How does a small protein grip a surface that is both greasy and charged? Our site, on holo-[acyl-carrier-protein] synthase from a candidate division WOR-3 bacterium, mixes aliphatic and aromatic side chains with arginines, lysines and a glutamate, spread over helices and a loop. A partner has to cover the oily parts without stranding the charges.

Here is the target: MTLFKMISVGVDIVSVRRISFLIEKYGNRFLERVYSKRERNYCNGKKDPPICFAGKFAAKEAVIKALSLKNVSLKNIEILNSDGAPFVVVNGEVINGVSISVSHERDFAVAVCAFIKEV

And here is our starting minibinder, 65 residues long: SEEEEIEFAQEFTGILAVLFPGKSPEELKKIHRRTAPDFKPEIVDRVFAIFAYAKERGLLPEEYQ

Predicted complex (target, then binder):
Amino acid sequence: MTLFKMISVGVDIVSVRRISFLIEKYGNRFLERVYSKRERNYCNGKKDPPICFAGKFAAKEAVIKALSLKNVSLKNIEILNSDGAPFVVVNGEVINGVSISVSHERDFAVAVCAFIKEV
Amino acid sequence: SEEEEIEFAQEFTGILAVLFPGKSPEELKKIHRRTAPDFKPEIVDRVFAIFAYAKERGLLPEEYQ
């Protein structure tokens, strides 16, 4: 048995302006392809929904990189909140051992995902 | 229908080009397969052949370059 821990990290940065453009051009056809209903309900309740959507997109990409996910629709990688803390659901399963942080400044959102596994 | 699937695959290609700026058509096709596995591979191949041809000749709208 090994008492060694490994950390996998993913990071992504997304332009809020590009997210806004896609919302304007494609509307729900973009949003429904990329975000789950729970994510859309959450972001549409925010003061500036494009910032929220950009943050969740960056977080999904960070999760993909940290977990090396393959062949998973973006809407099935859910970045959800419980008591203000983010958590991750992939294909309906809560993923343990991940930590997510999202920040935004001006026109950009950045997300980091850390995944800790024991080897 | 096949025509609807082609239309939706083309639409998603445009969405990806905006979300992943500076990616080659081959890179975008890999992303398309990863993030929308519901599309038939042969349809995605056809869509990206057209997209790559149009990009090479400067025929795409600026936002998709």

Every structure and binding effect here is a model's prediction, and none is an experimental finding. Each step makes one replacement in the best design so far and is compared with it.

## Phe20 to Leu

Following the replacement of binder Phe20 with Leu, the complex shows impaired predicted binding. From its loop, the phenylalanine rests against target Phe57 and Glu61, whereas leucine only grazes Phe57. Binder Phe12 and Leu19 gain contacts, apparently too little to compensate. We keep the starting design.

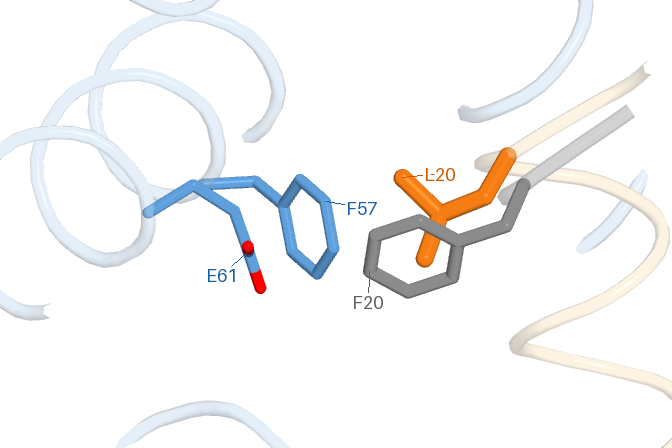
Phe20 to Leu beside target Phe57 and Glu61, with the old side chain gray, the new one orange and target residues blue. Here and below, any dashes link polar atoms that lie close in one sampled model; only those that persist from model to model count as bonds in the text.

## Phe20 to His

In this model, Phe20 to His appears to leave the binder better at binding the target. Histidine only brushes target Phe57 and Glu61, and binder Leu19 gains target Ile19, as it did with Leu20, so contacts hardly explain the result. Perhaps a flat, polar ring suits a spot between an aromatic and an acid. We carry His20 forward.

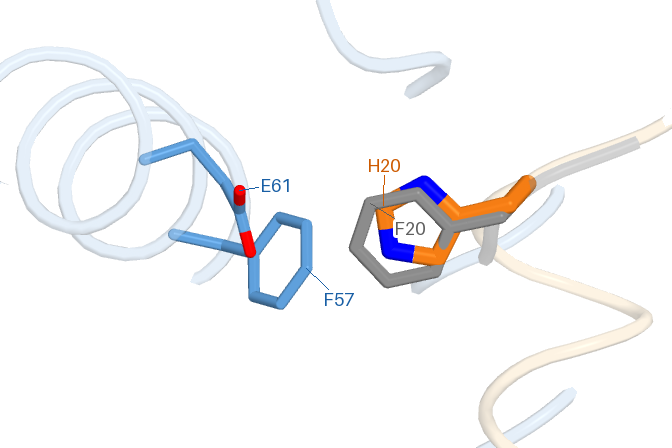
Phe20 to His beside target Phe57 and Glu61.

## Gly14 to Leu

Swapping Gly14 to Leu is expected to give a stronger binder. The glycine, in the binder's first helix, has no stable contact, and leucine just skims target Tyr26. Since glycine is a poor helix former and leucine a good one, the benefit may come from a steadier helix. Leu14 joins His20.

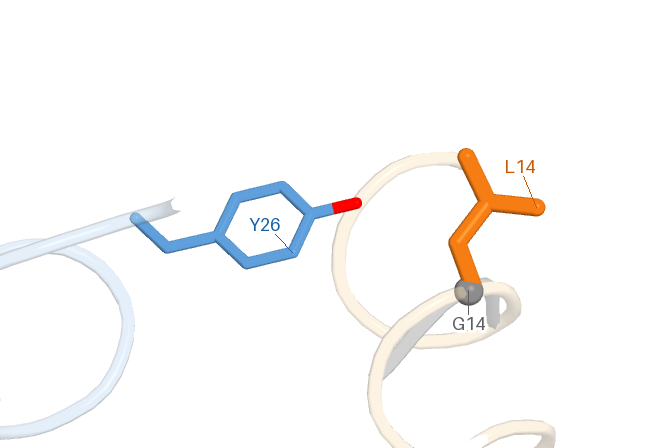
Gly14 to Leu near target Tyr26.

## Asp38 to Phe

Now we change Asp38 to Phe, and the predicted hold becomes much looser. This loop aspartate forms a salt bridge with target Arg33; phenylalanine cannot, and merely grazes target Ser73. Binder Glu11 picks up the arginine, but binder Phe39 loses it, and binder Val18 loses its backbone hydrogen bond to target Arg18. The acid seems to help organize the interface, and it stays.

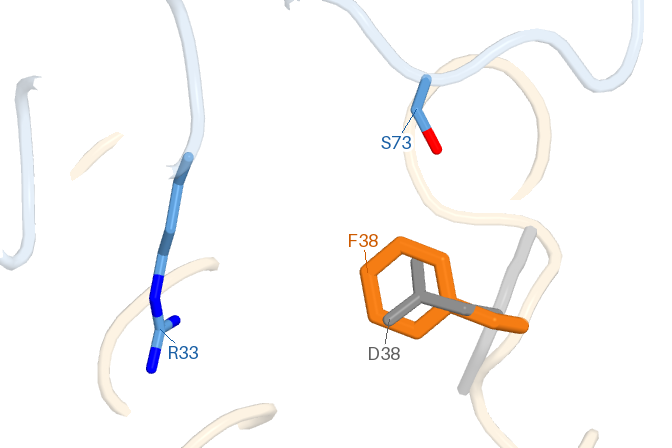
Asp38 to Phe with target Arg33 and Ser73.

## Ile15 to Lys

Following Ile15 to Lys, predicted binding is severely impaired. From the first helix, isoleucine nestles among target Leu22, Tyr26 and Phe30. With lysine the model cannot place the binder reliably, so we cannot describe new contacts. The likely trouble is the cost of burying a charge in an oily patch. We keep Ile15.

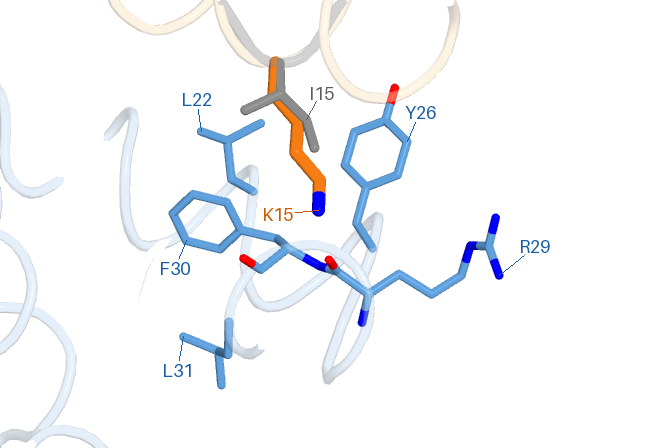
Ile15 to Lys, overlaid on the earlier design's pose, with target Leu22, Tyr26, Arg29, Phe30 and Leu31.

## Leu14 to Val

In this model, Leu14 to Val appears to make the binder worse at binding. Valine actually meets target Tyr26 more fully than leucine does, and binder Leu19 gains contacts, but binder Tyr64 loses its hydrogen bond to Tyr26. Valine, branched close to the backbone, is also less comfortable in a helix, which fits our reading of the glycine. Leu14 remains.

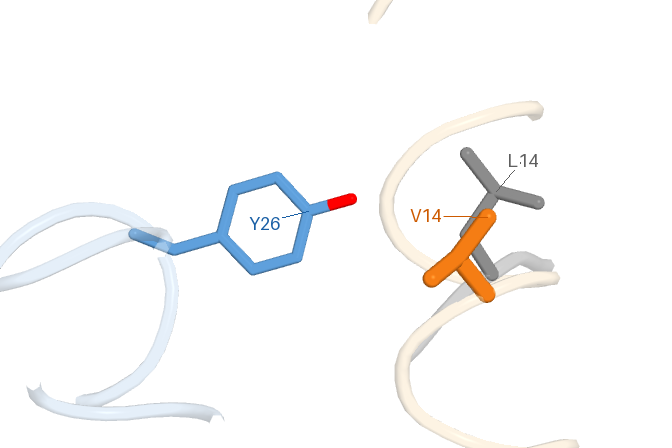
Leu14 to Val beside target Tyr26.

## Glu11 to Trp

Swapping Glu11 to Trp should, by prediction, leave an about equally good binder. The first-helix glutamate lies against target Tyr26 and Arg29, forming a salt bridge with the latter. Tryptophan touches both and extends to target Phe30 and Arg33, while binder Glu7 takes over the bridge. This looks like an even trade, and we stay with Glu11.

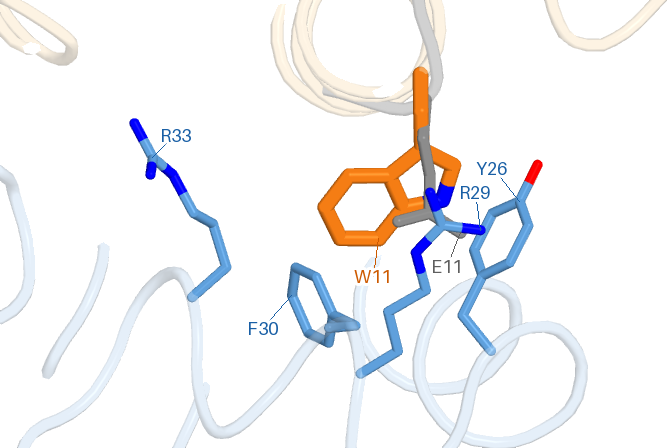
Glu11 to Trp among target Tyr26, Arg29, Phe30 and Arg33.

## Phe12 to Leu

Change Phe12 to Leu, and the computed grip loosens sharply. Both side chains reach target Arg33 from the first helix, but leucine has no aromatic face to offer the positive charge. Elsewhere, binder Arg34 loses target Ile64 and its backbone hydrogen bonds to target Asn71 and Val72, though it still lies against those two. The ring may therefore help seat the second helix too. Phe12 stays.

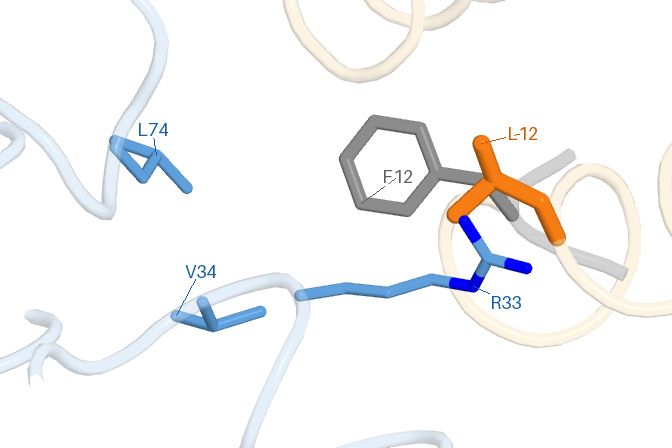
Phe12 to Leu with target Arg33, Val34 and Leu74.

## Pro37 to Leu

After Pro37 to Leu, the complex shows greatly impaired predicted binding. Both residues touch target Asn71 and Val72, so the contacts offer no explanation. Proline restricts the backbone, and it may hold this binder loop in a useful shape. We retain it.

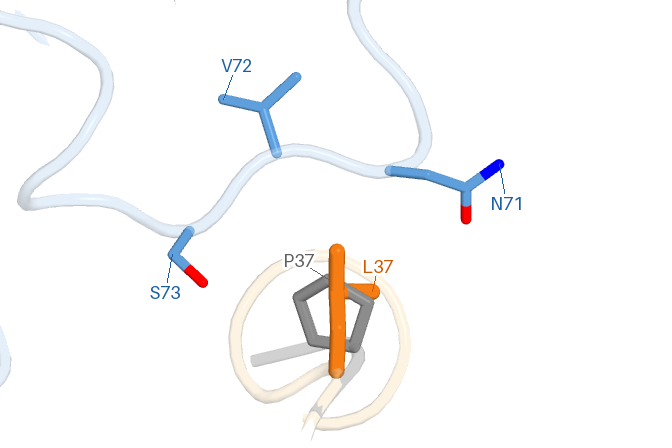
Pro37 to Leu beside target Asn71, Val72 and Ser73.

## Pro37 to Met

In the model, Pro37 to Met leaves the binder far worse at binding. Methionine keeps target Asn71 but loses Val72. Backbone hydrogen bonds also disappear, from binder Thr35 to target Leu74 and from binder Val18 to target Arg18. Together with the leucine result, this suggests that greasiness cannot substitute for proline's rigidity. Pro37 stays.

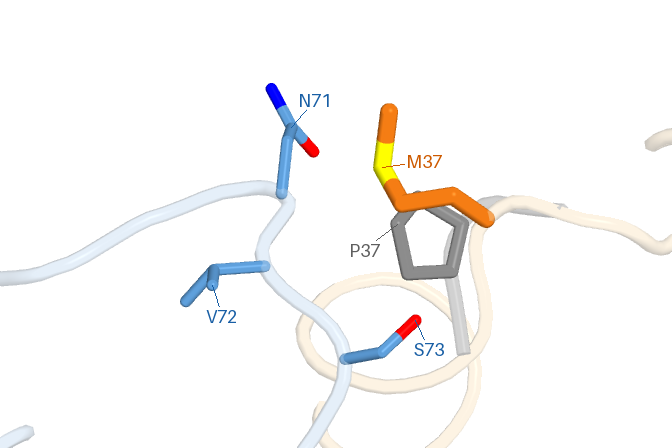
Pro37 to Met beside target Asn71, Val72 and Ser73.

## Tyr64 to Phe

Swapping Tyr64 to Phe is expected to leave binding about as strong. In the binder's tail, tyrosine hydrogen bonds to target Tyr26. Phenylalanine, lacking the hydroxyl, leans on target Lys25 instead. The bond seems replaceable, but with no gain we keep tyrosine.

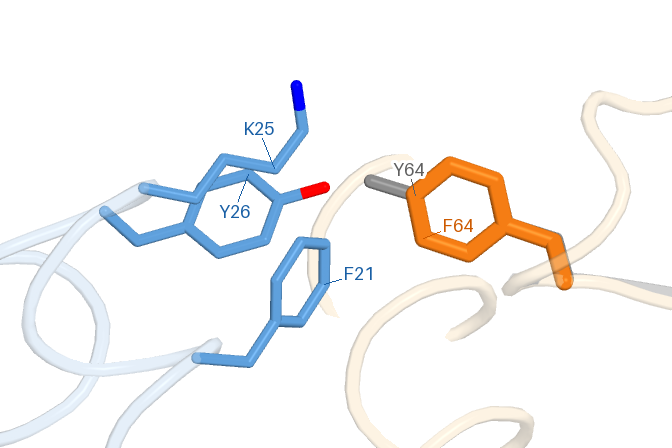
Tyr64 to Phe near target Phe21, Lys25 and Tyr26.

## Phe39 to Leu

Next we change Phe39 to Leu, and the modelled hold is looser. The loop phenylalanine lies against target Arg33, while leucine finds no lasting contact. Binder Phe8 meets the arginine instead, but the salt bridge from binder Asp38 is lost, as is the backbone bond from binder Thr35 to target Leu74. Again, this arginine seems to prefer an aromatic neighbor. We keep Phe39.

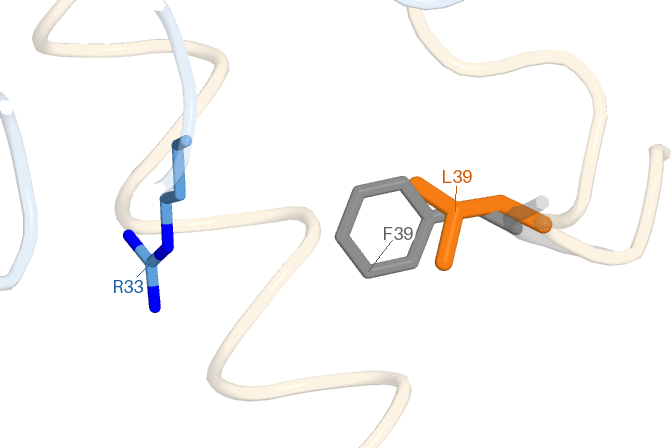
Phe39 to Leu beside target Arg33.

## Tyr64 to Arg

Following Tyr64 to Arg, predicted binding is impaired. The hydrogen bond to target Tyr26 goes, arginine finds no stable partner, and binder Glu63 comes away from target Phe21. Unlike phenylalanine, arginine offers nothing in exchange, perhaps because target Lys25 repels it. Tyr64 remains.

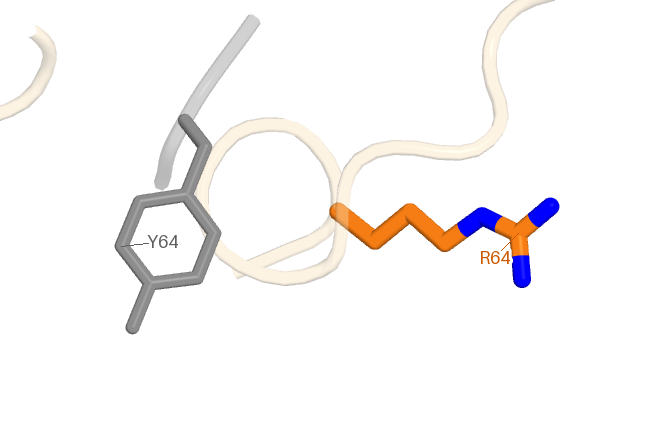
Tyr64 to Arg, with the old binder overlaid on the new pose and no target residue near enough to draw.

## Asp38 to Glu

In this model, Asp38 to Glu appears to make binding no better or worse. The longer acid preserves the salt bridge with target Arg33 and adds a hydrogen bond to target Ser73. Set beside the phenylalanine result, this suggests that charge matters more here than length. We keep Asp38.

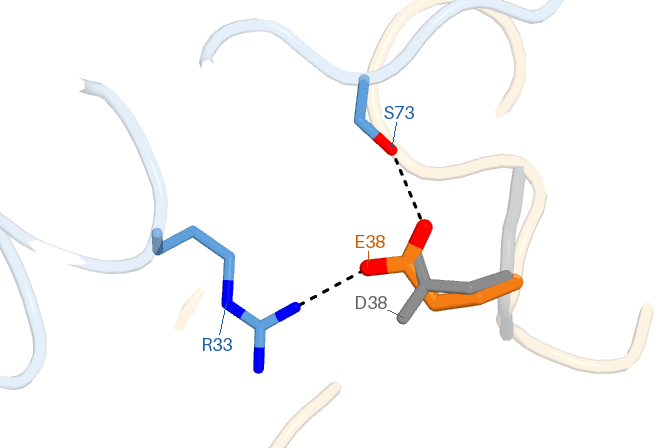
Asp38 to Glu with target Arg33 and Ser73.

## Phe8 to Ala

Swapping Phe8 to Ala gives what is predicted to be a stronger binder. The first-helix phenylalanine only brushes target Arg33, and alanine has no lasting contact, so no new interaction explains this. Alanine may favor the helix, or relieve crowding around the arginine. We carry Ala8 forward with Leu14 and His20.

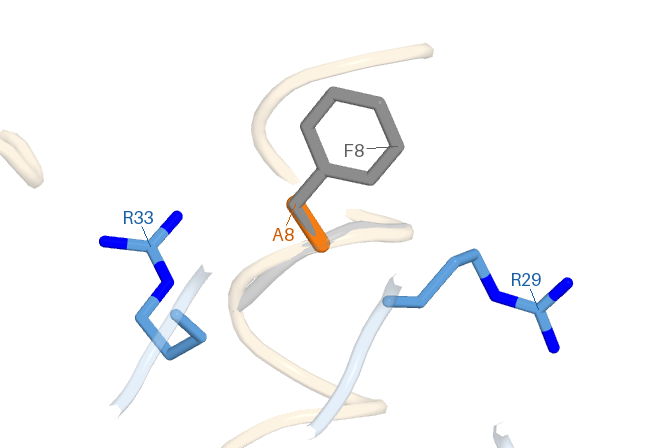
Phe8 to Ala near target Arg29 and Arg33.

## Tyr64 to Met

Change Tyr64 to Met, and the computed hold is neither tighter nor looser. Like phenylalanine, methionine exchanges the hydrogen bond to target Tyr26 for contact with target Lys25. A sizeable uncharged side chain seems sufficient, even without a ring. Tyrosine stays.

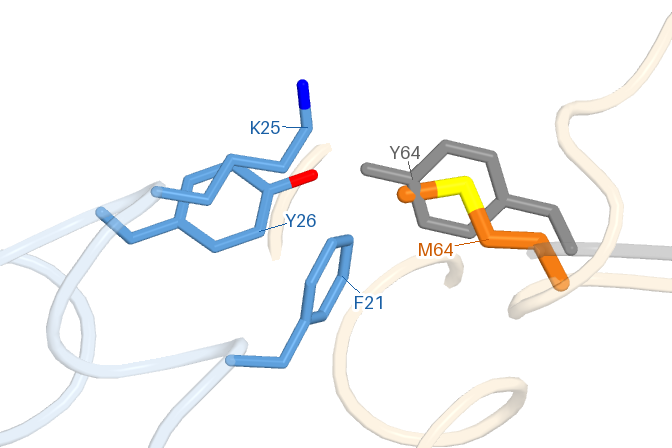
Tyr64 to Met near target Phe21, Lys25 and Tyr26.

## Arg33 to Lys

Following the replacement of the binder's own Arg33 with Lys, predicted binding is essentially unchanged. From the second helix, either side chain only grazes target Asn71. Conserving the charge at the edge of the interface plausibly disturbs little, and we keep the arginine.

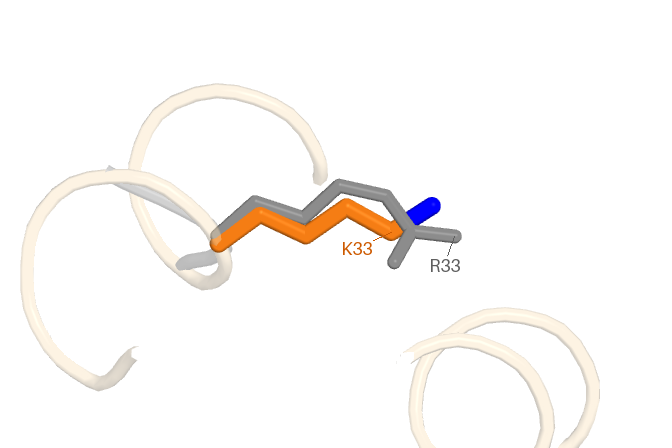
Binder Arg33 to Lys, with no target residue near enough to draw.

## What the target wants

The best design overall carries Phe8 to Ala, Gly14 to Leu and Phe20 to His. It is predicted to bind far better than the start, and the model is confident of its interface.

Here is its sequence: SEEEEIEAAQEFTLILAVLHPGKSPEELKKIHRRTAPDFKPEIVDRVFAIFAYAKERGLLPEEYQ

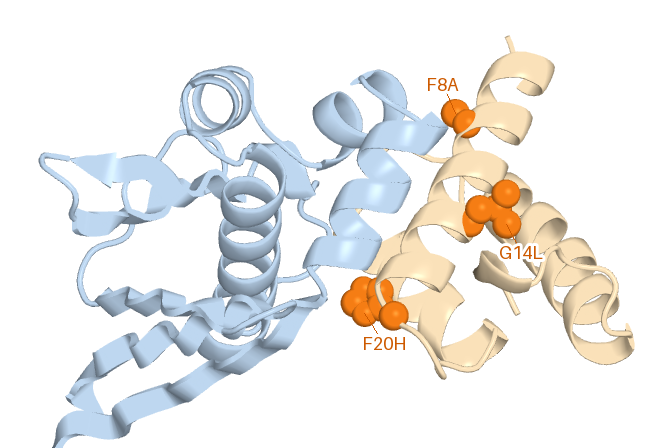
The final complex, with the target pale blue, the binder pale orange and the side chains that differ from the start as orange spheres.

The predictions favor a hydrophobic helical face, with binder Ile15, Val18 and Leu19 covering target Leu22 and its neighbors. Around target Arg33, they favor aromatic rings at binder positions 12 and 39 and an acid at 38. Along the target loop from Asn71 to Leu74, binder Arg34 and Thr35 supply backbone hydrogen bonds, and position 37 does best as proline.

At the margins, the model prefers alanine at binder position 8, leucine at 14 and histidine at 20, although none makes much contact. Position 11 accepts glutamate or tryptophan, and position 64 accepts tyrosine, phenylalanine or methionine.

The predictions argue against a positive charge at binder position 15 or 64, leucine in place of the rings at 12, 20 or 39, loss of the acid at 38, and a flexible substitute for Pro37. They also caution against assuming that more contact means a better design.